Nanobody variants against the FabA/FabZ dehydratase

The target is beta-hydroxyacyl-(acyl-carrier-protein) dehydratase FabA/FabZ from Flavobacteriia.

Target sequence: MLISKENITSIIPQRAPFVMIDSLLDANETGFNTEFKITADNLFLDNGILSESSLIENIAQTCAAGFGYLNSLIEGGEPKLGFIGAVTQVQVIESAKLNDVIETAVQILSTFDTIHLVEGTAKSNGTVLLSCQMKIVLA

Starting nanobody, numbered sequentially along the chain: QVQLVESGGGLVQAGGSLRLSCAASGFGNGFQNVAWYRQAPGKEREWVAAILSDGNLIKYADSVKGRFTISRDNAKNTVYLQMNSLKPEDTAVYYCYVEFFNGYWGQGTQVTVSA

Predicted structure:
Amino acid sequence: MLISKENITSIIPQRAPFVMIDSLLDANETGFNTEFKITADNLFLDNGILSESSLIENIAQTCAAGFGYLNSLIEGGEPKLGFIGAVTQVQVIESAKLNDVIETAVQILSTFDTIHLVEGTAKSNGTVLLSCQMKIVLA
Amino acid sequence: QVQLVESGGGLVQAGGSLRLSCAASGFGNGFQNVAWYRQAPGKEREWVAAILSDGNLIKYADSVKGRFTISRDNAKNTVYLQMNSLKPEDTAVYYCYVEFFNGYWGQGTQVTVSA
């Protein structure tokens, strides 16, 4: 575990109630891993179900945490501005629900200048819920 | 070149209404969630309302439910906060927050509700 739930807001700009990751488990030049438990007070829940857009947000925040962590090692912690240029190849397998623990893996597929192509996969209890690719633009 | 421009704040008597606007630019074609926060003098910034990127999931803080309505116009890339039945306790600087990979804050617009 690199960043615990209690400290996750030290590396991402999101604040309650918009936080969609609990812990950063791993981060290196090839990828990132996070964990997130869905609790009843989650902003994105609708009748106990998280939509696909909510899982995409979980993947996006995993990228923010991973890149933010790696950047903190190099630049002494100053955050970079970034945004998602595209979300593609969305595959929805199953919805996430209350009390699920979401395990998210992001793999960095390629980097060209300030643009990173990544693949994100959100799982619960070994079952893939959603996968997609993202183009992340860092300033 | 992310830019958020809030407008619509001002002075209003208790029981009155105001409509705040947040115009966003520079976010590209990705997903974005938008929220309103407020900060009263001497207090921490608190969340008020949110509208998620697809426009179908809308949430409110308990203190404003039934009085405030958040909406968005995707053609104008603008989010609104309609504030009705205003109370002196609603006096604060209101901030637009756009969440899209990073969180981005506007400069804020002052809302003052007189008794």

All structures and binding outcomes here are computed predictions, not measurements.

1. Think of F31->Y with F100->Y as a neutral pair of swaps for predicted binding. In the binder's CDR1, F31 rests against target I56 and V87, whereas Y31 finds no lasting partner. In CDR3, F100 touches target F83 and I84, and Y100 keeps only F83. Small gains elsewhere, such as binder L52 reaching target F18, may offset these losses. The starting design remains the template, the best design so far and the base for the next variant.

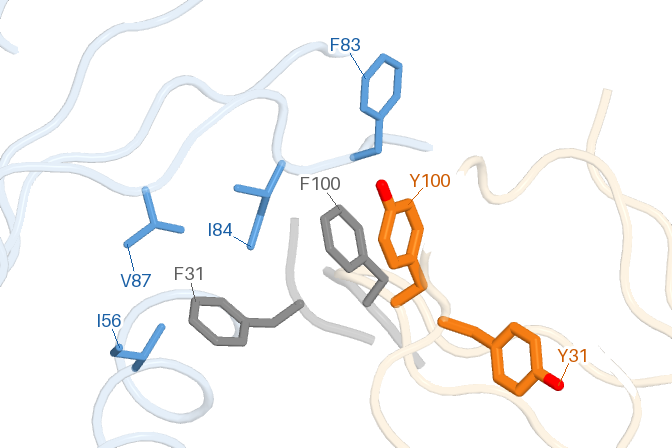
F31->Y and F100->Y near target I56, F83, I84 and V87, with old side chains in gray, new ones in orange and target residues in blue. The close-ups each come from a single predicted structure, whose polar contacts are dashed; only those that persist from model to model count as bonds in the text.

2. There is reason to expect that K59->F makes binding much weaker. Binder K59, in CDR2, lies against target L43 and hydrogen-bonds to the backbone of target L45. With F59, the binder has no reliably modelled position on the target. A rigid ring that cannot donate a hydrogen bond probably suits this exposed backbone poorly. K59 stays.

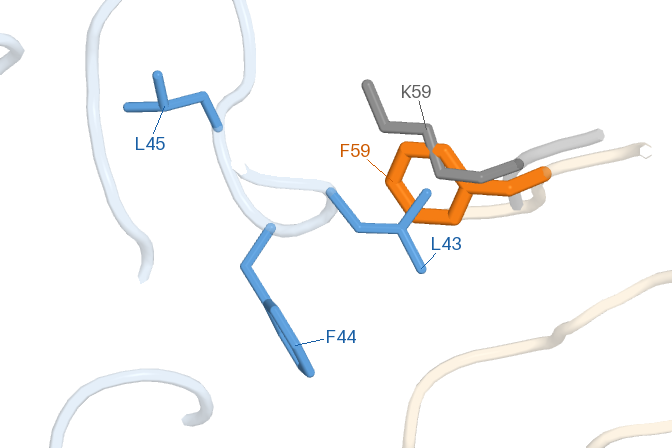
K59->F beside target L43, F44 and L45.

3. The variant with F101->R and N102->K may well bind far less tightly than the template, the prediction suggests. In CDR3, binder F101 fills a largely nonpolar pocket lined by target C63, A64, G82, F83, I84, I136 and L138, while binder N102 touches target P13 and L81 and hydrogen-bonds to the G82 backbone. The variant yields no trustworthy complex. Burying a charge in that pocket is a likely cause, though the swaps are not tested separately. Neither is kept.

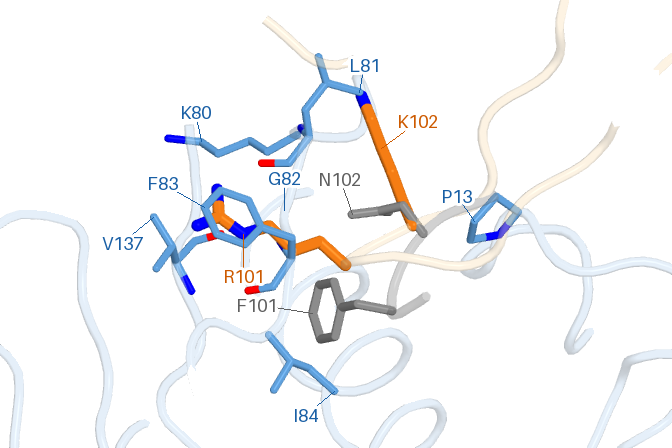
F101->R and N102->K, with the variant laid onto the template's pose, near target P13, L81, G82, F83 and I84.

4. The G30->W, N33->Y variant is a weaker predicted binder than the template. Both sites are in CDR1, where G30 only grazes target I84 and N33 sits against target F18. How the variant docks is uncertain, so no new contacts can be assigned. The large rings may crowd the interface, or the loop may need the flexibility of glycine. The template is unchanged.

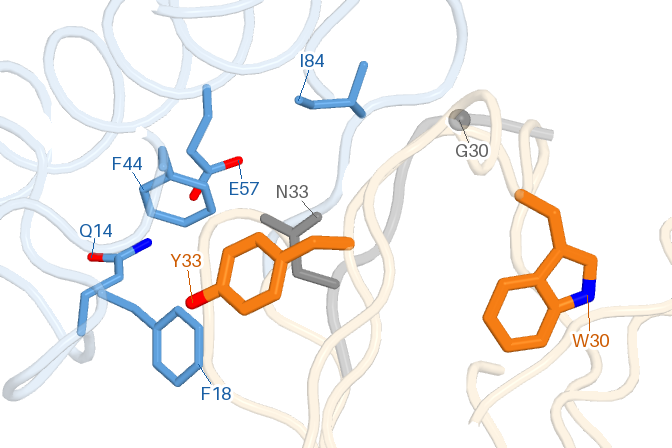
G30->W and N33->Y with target Q14, F18, F44, E57 and I84.

5. F31->R: predicted binding holds about steady. Like tyrosine earlier, arginine gives up this CDR1 position's contacts with target I56 and V87 and forms no stable replacement. Other contacts shift both ways, with binder Y37 gaining a hydrogen bond to the target R15 backbone and binder F100 leaving target I84. Position 31 appears to contribute little, and the template keeps F31.

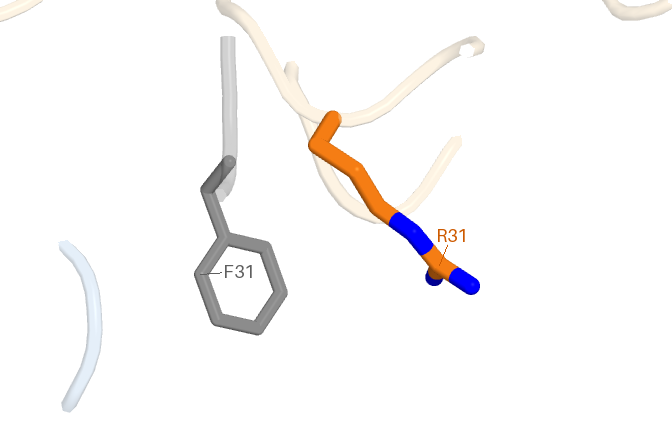
F31->R, with the old binder laid onto the new pose and no target residue close enough to draw.

6. Were the binder to take on N33->V and E99->Q, the predicted result would be a large improvement in binding. In CDR1, V33 keeps the contact with target F18 and adds F44, placing a compact nonpolar side chain against aromatic rings. In CDR3, E99 hydrogen-bonds to target Q14 but sits near the like-charged target E57. Neutral Q99 still touches Q14 and instead hydrogen-bonds to E57 and the target F18 backbone, apparently turning a repulsion into an attraction. Binder W47 and L52 also reach F18. Either swap or both may be responsible, and the pair enters the template.

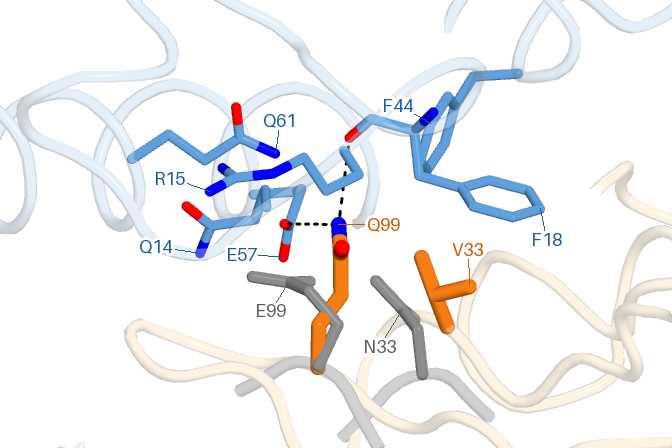
N33->V and E99->Q among target Q14, R15, F18, F44, E57 and Q61.

7. Think of G103->V as an upgrade to predicted binding. Binder G103, in CDR3, only brushes target P13, while valine settles against both P13 and Q14, plausibly covering surface that glycine leaves bare. Binder Y97 also gains a hydrogen bond to the target R15 backbone. Binder K59 loses its bond to target L45, so that bond alone seems dispensable. V103 joins the template.

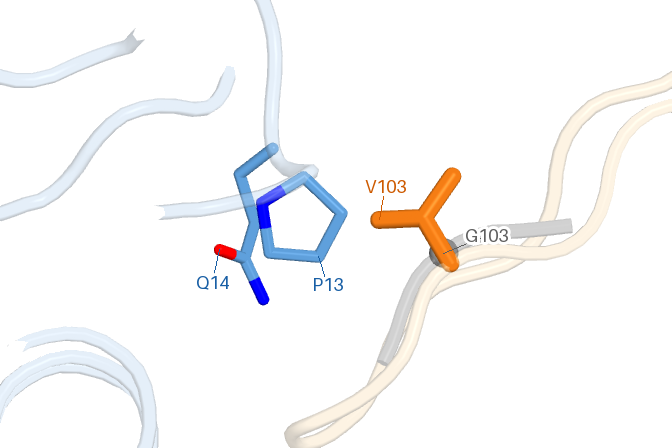
G103->V next to target P13 and Q14.

8. There is reason to expect that F100->L with Y104->R, both in CDR3, makes binding weaker. In this template, binder F100 spans a nonpolar patch of target I56, A60, I84 and V87, with which L100 makes no sustained contact. Position 104 is marginal either way, skimming target G82 as tyrosine and L81 as arginine. Binder F101 also loses target C63, F67 and L138 while gaining A60. Loss of the broad ring at 100 is the likelier cause, but it is not isolated. Both swaps are dropped.

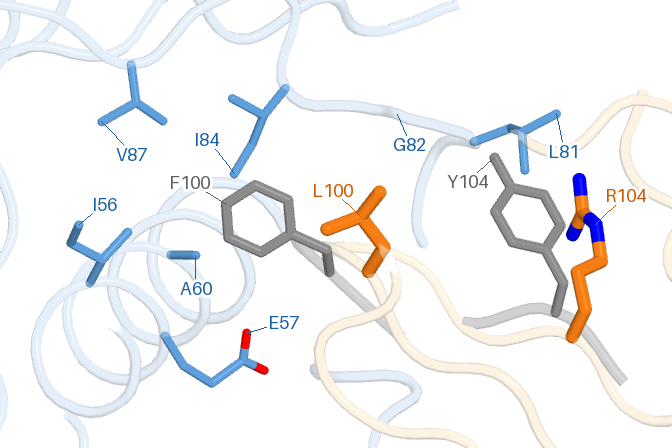
F100->L and Y104->R with target I56, A60, L81, G82, I84 and V87.

9. The L52->F, Y97->F variant may well bind about as tightly as the template, according to the prediction. In CDR2, F52 touches the same target F18, L43 and F44 as leucine. In CDR3, F97 stays against F18 but lacks the hydroxyl that bonds to the target R15 backbone. The nonpolar contacts at both sites survive, which may explain the tolerance. The template stays as it is.

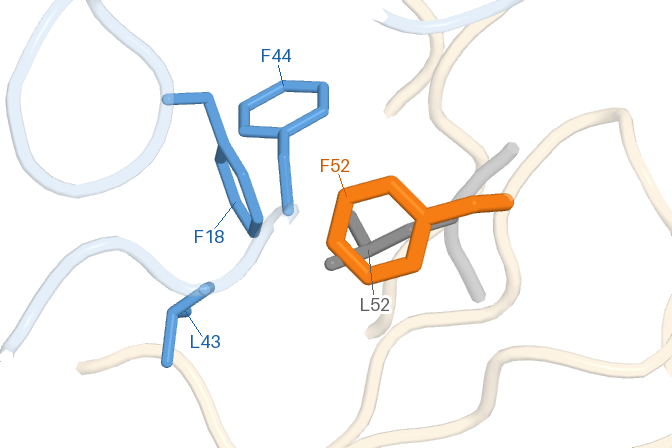
L52->F against target F18, L43 and F44.

10. The F101->G variant is a far weaker binder than the template in the model. Glycine retains the backbone hydrogen bond to target Q14 but vacates the pocket formed by target C63, A64, F67, G82, F83, I84, I136 and L138. Neighbouring binder F100 also lets go of target I56, A60 and V87. This single swap points to the F101 ring as an anchor that also steadies CDR3, and F101 is retained.

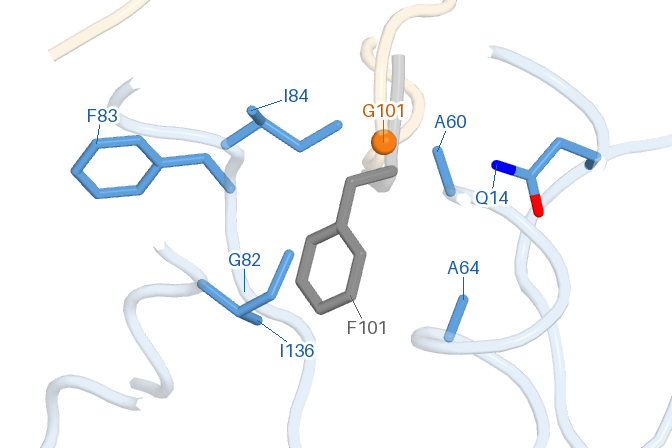
F101->G with target Q14, A60, A64, G82, F83, I84 and I136.

11. V33->I with S53->I: predicted binding deteriorates sharply. Binder I33 touches target F18 and F44 just as valine does. In CDR2, binder S53 hydrogen-bonds to target S54, whereas I53 lies against target F44, S53, S54 and E57. The extra contact replaces a hydrogen bond with nonpolar bulk over mostly polar groups. Added bulk at either site may also displace the binder, since its Q32 leaves target E57 and its F100 leaves target I56 and A60. Neither swap is carried forward.

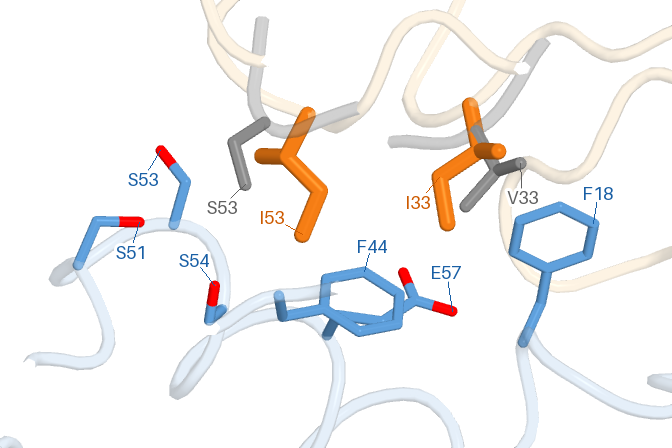
V33->I and S53->I near target F18, F44, S51, S53, S54 and E57.

12. Were the binder to take on L52->Y and F101->I, the computed result would be a large loss of binding. Binder Y52 keeps target F44 but loses F18 and L43. Binder I101 preserves the backbone bond to target Q14 and part of the pocket, yet misses target C63, F67 and L138. Isoleucine probably underfills the pocket, in line with the glycine result, although the new hydroxyl at 52 may share the blame. The template is unchanged.

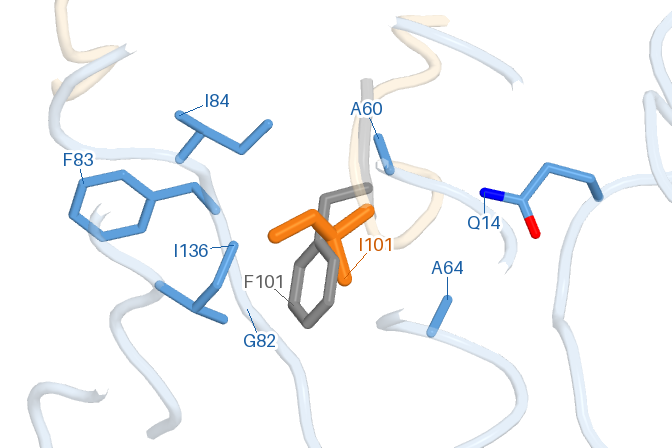
F101->I with target Q14, A60, A64, G82, F83, I84 and I136.

13. Think of G28->T with S53->D as an upgrade to modelled binding. Position 28, in CDR1, has no persistent target contact as either residue. Binder D53 hydrogen-bonds to target S51, where serine bonds to target S54, so a short polar side chain still meets a polar surface. Binder K59 regains the target L45 backbone, and binder F101 adds target L81. These modest changes do not show which swap matters, and both enter the template.

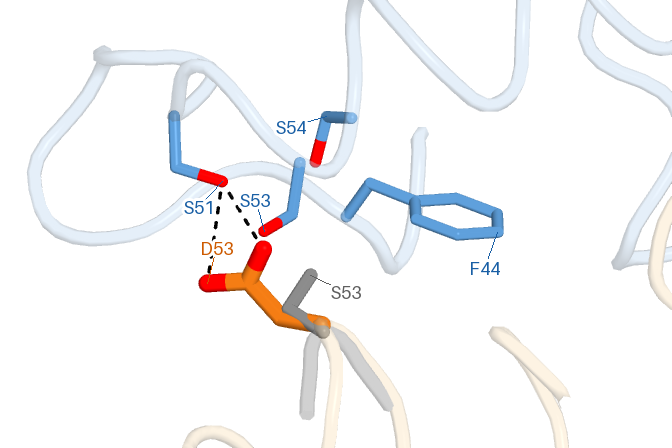
S53->D beside target F44, S51, S53 and S54.

14. There is reason to expect that V33->A with Y97->L makes binding much weaker. Binder A33 no longer reaches target F18 or F44, and binder L97 loses both F18 and the hydrogen bond to the target R15 backbone. Binder L52 also leaves F18, and binder Y37 loses its bond to the target A16 backbone. Together, the smaller side chains seem to dismantle much of the cradle around F18. Both are set aside.

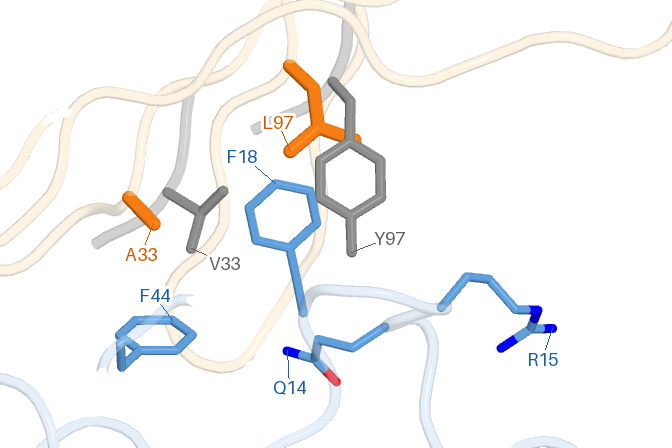
V33->A and Y97->L around target Q14, R15, F18 and F44.

15. The Y97->F, F100->D variant may well bind far less tightly than the template, the model indicates. Binder F97 again keeps target F18 and loses the R15 backbone bond. Binder D100 gains a backbone hydrogen bond to target Q14 but abandons target I56, A60, I84 and V87. Because F97 is tolerated in variant 9, suspicion falls on the aspartate, which brings negative charge to a nonpolar patch near target E57. Neither swap is kept.

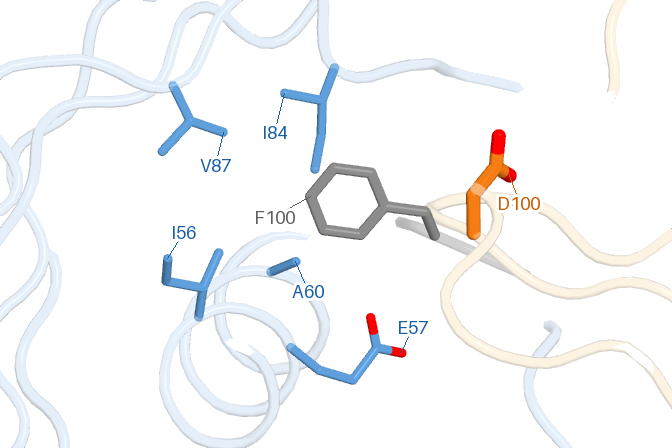
F100->D with target I56, E57, A60, I84 and V87.

16. The L57->I variant is little different from the template in predicted binding. In CDR2, leucine touches target F44 and D46, while isoleucine keeps only F44. Binder K59 loses its bond to target L45, and binder F27 picks up target F83. This similar-sized nonpolar side chain seems to serve equally well, and L57 stays.

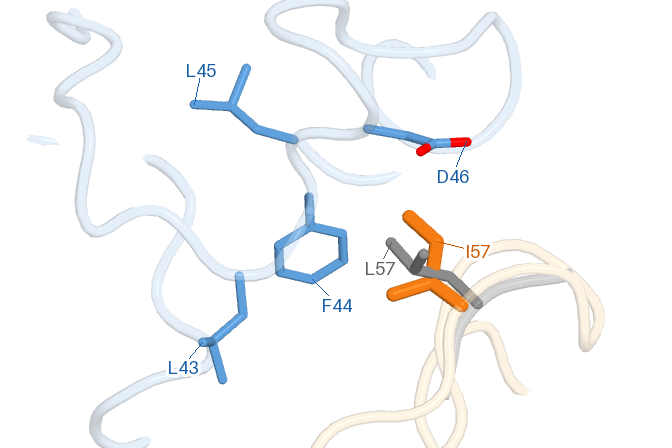
L57->I near target L43, F44, L45 and D46.

The best design overall is variant 13, carrying G28->T, N33->V, S53->D, E99->Q and G103->V. It is predicted to bind far better than the starting nanobody, with a confidently modelled interface.

Final sequence: QVQLVESGGGLVQAGGSLRLSCAASGFTNGFQVVAWYRQAPGKEREWVAAILDDGNLIKYADSVKGRFTISRDNAKNTVYLQMNSLKPEDTAVYYCYVQFFNVYWGQGTQVTVSA

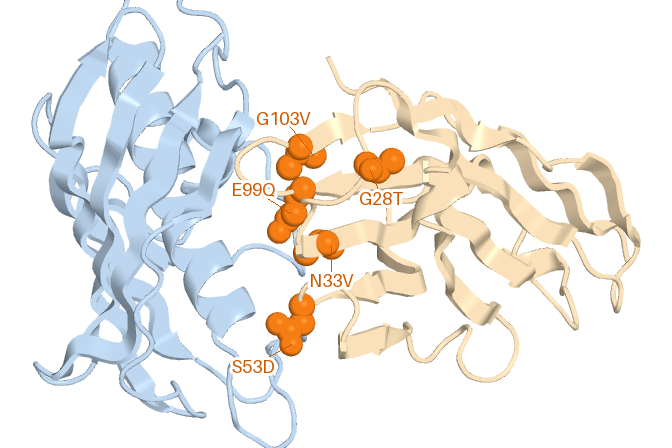
The final complex, with the target in pale blue, the binder in pale orange and side chains that differ from the start as orange spheres.

Against this target, the predictions favor aromatic rings at the CDR3 tip: F101 in the pocket around target A64, I84 and I136, and F100 on the patch by target I56 and V87. They also favor enclosing target F18 with binder V33, W47, L52 and an aromatic residue at 97, and covering target P13 and Q14 with V103. At polar sites, the preferred designs have neutral Q99 facing target E57, a short hydrogen-bonding residue at 53, and K59 by the target L43 and L45 backbone. Binder position 31 appears permissive, and 57 accepts leucine or isoleucine. The predictions argue against shrinking 101 or placing a ring at 59. With less certainty, because the swaps come in pairs, they also disfavor charged or smaller residues at 100, charge at 101, nonpolar bulk at 53, and side chains larger or smaller than valine at 33.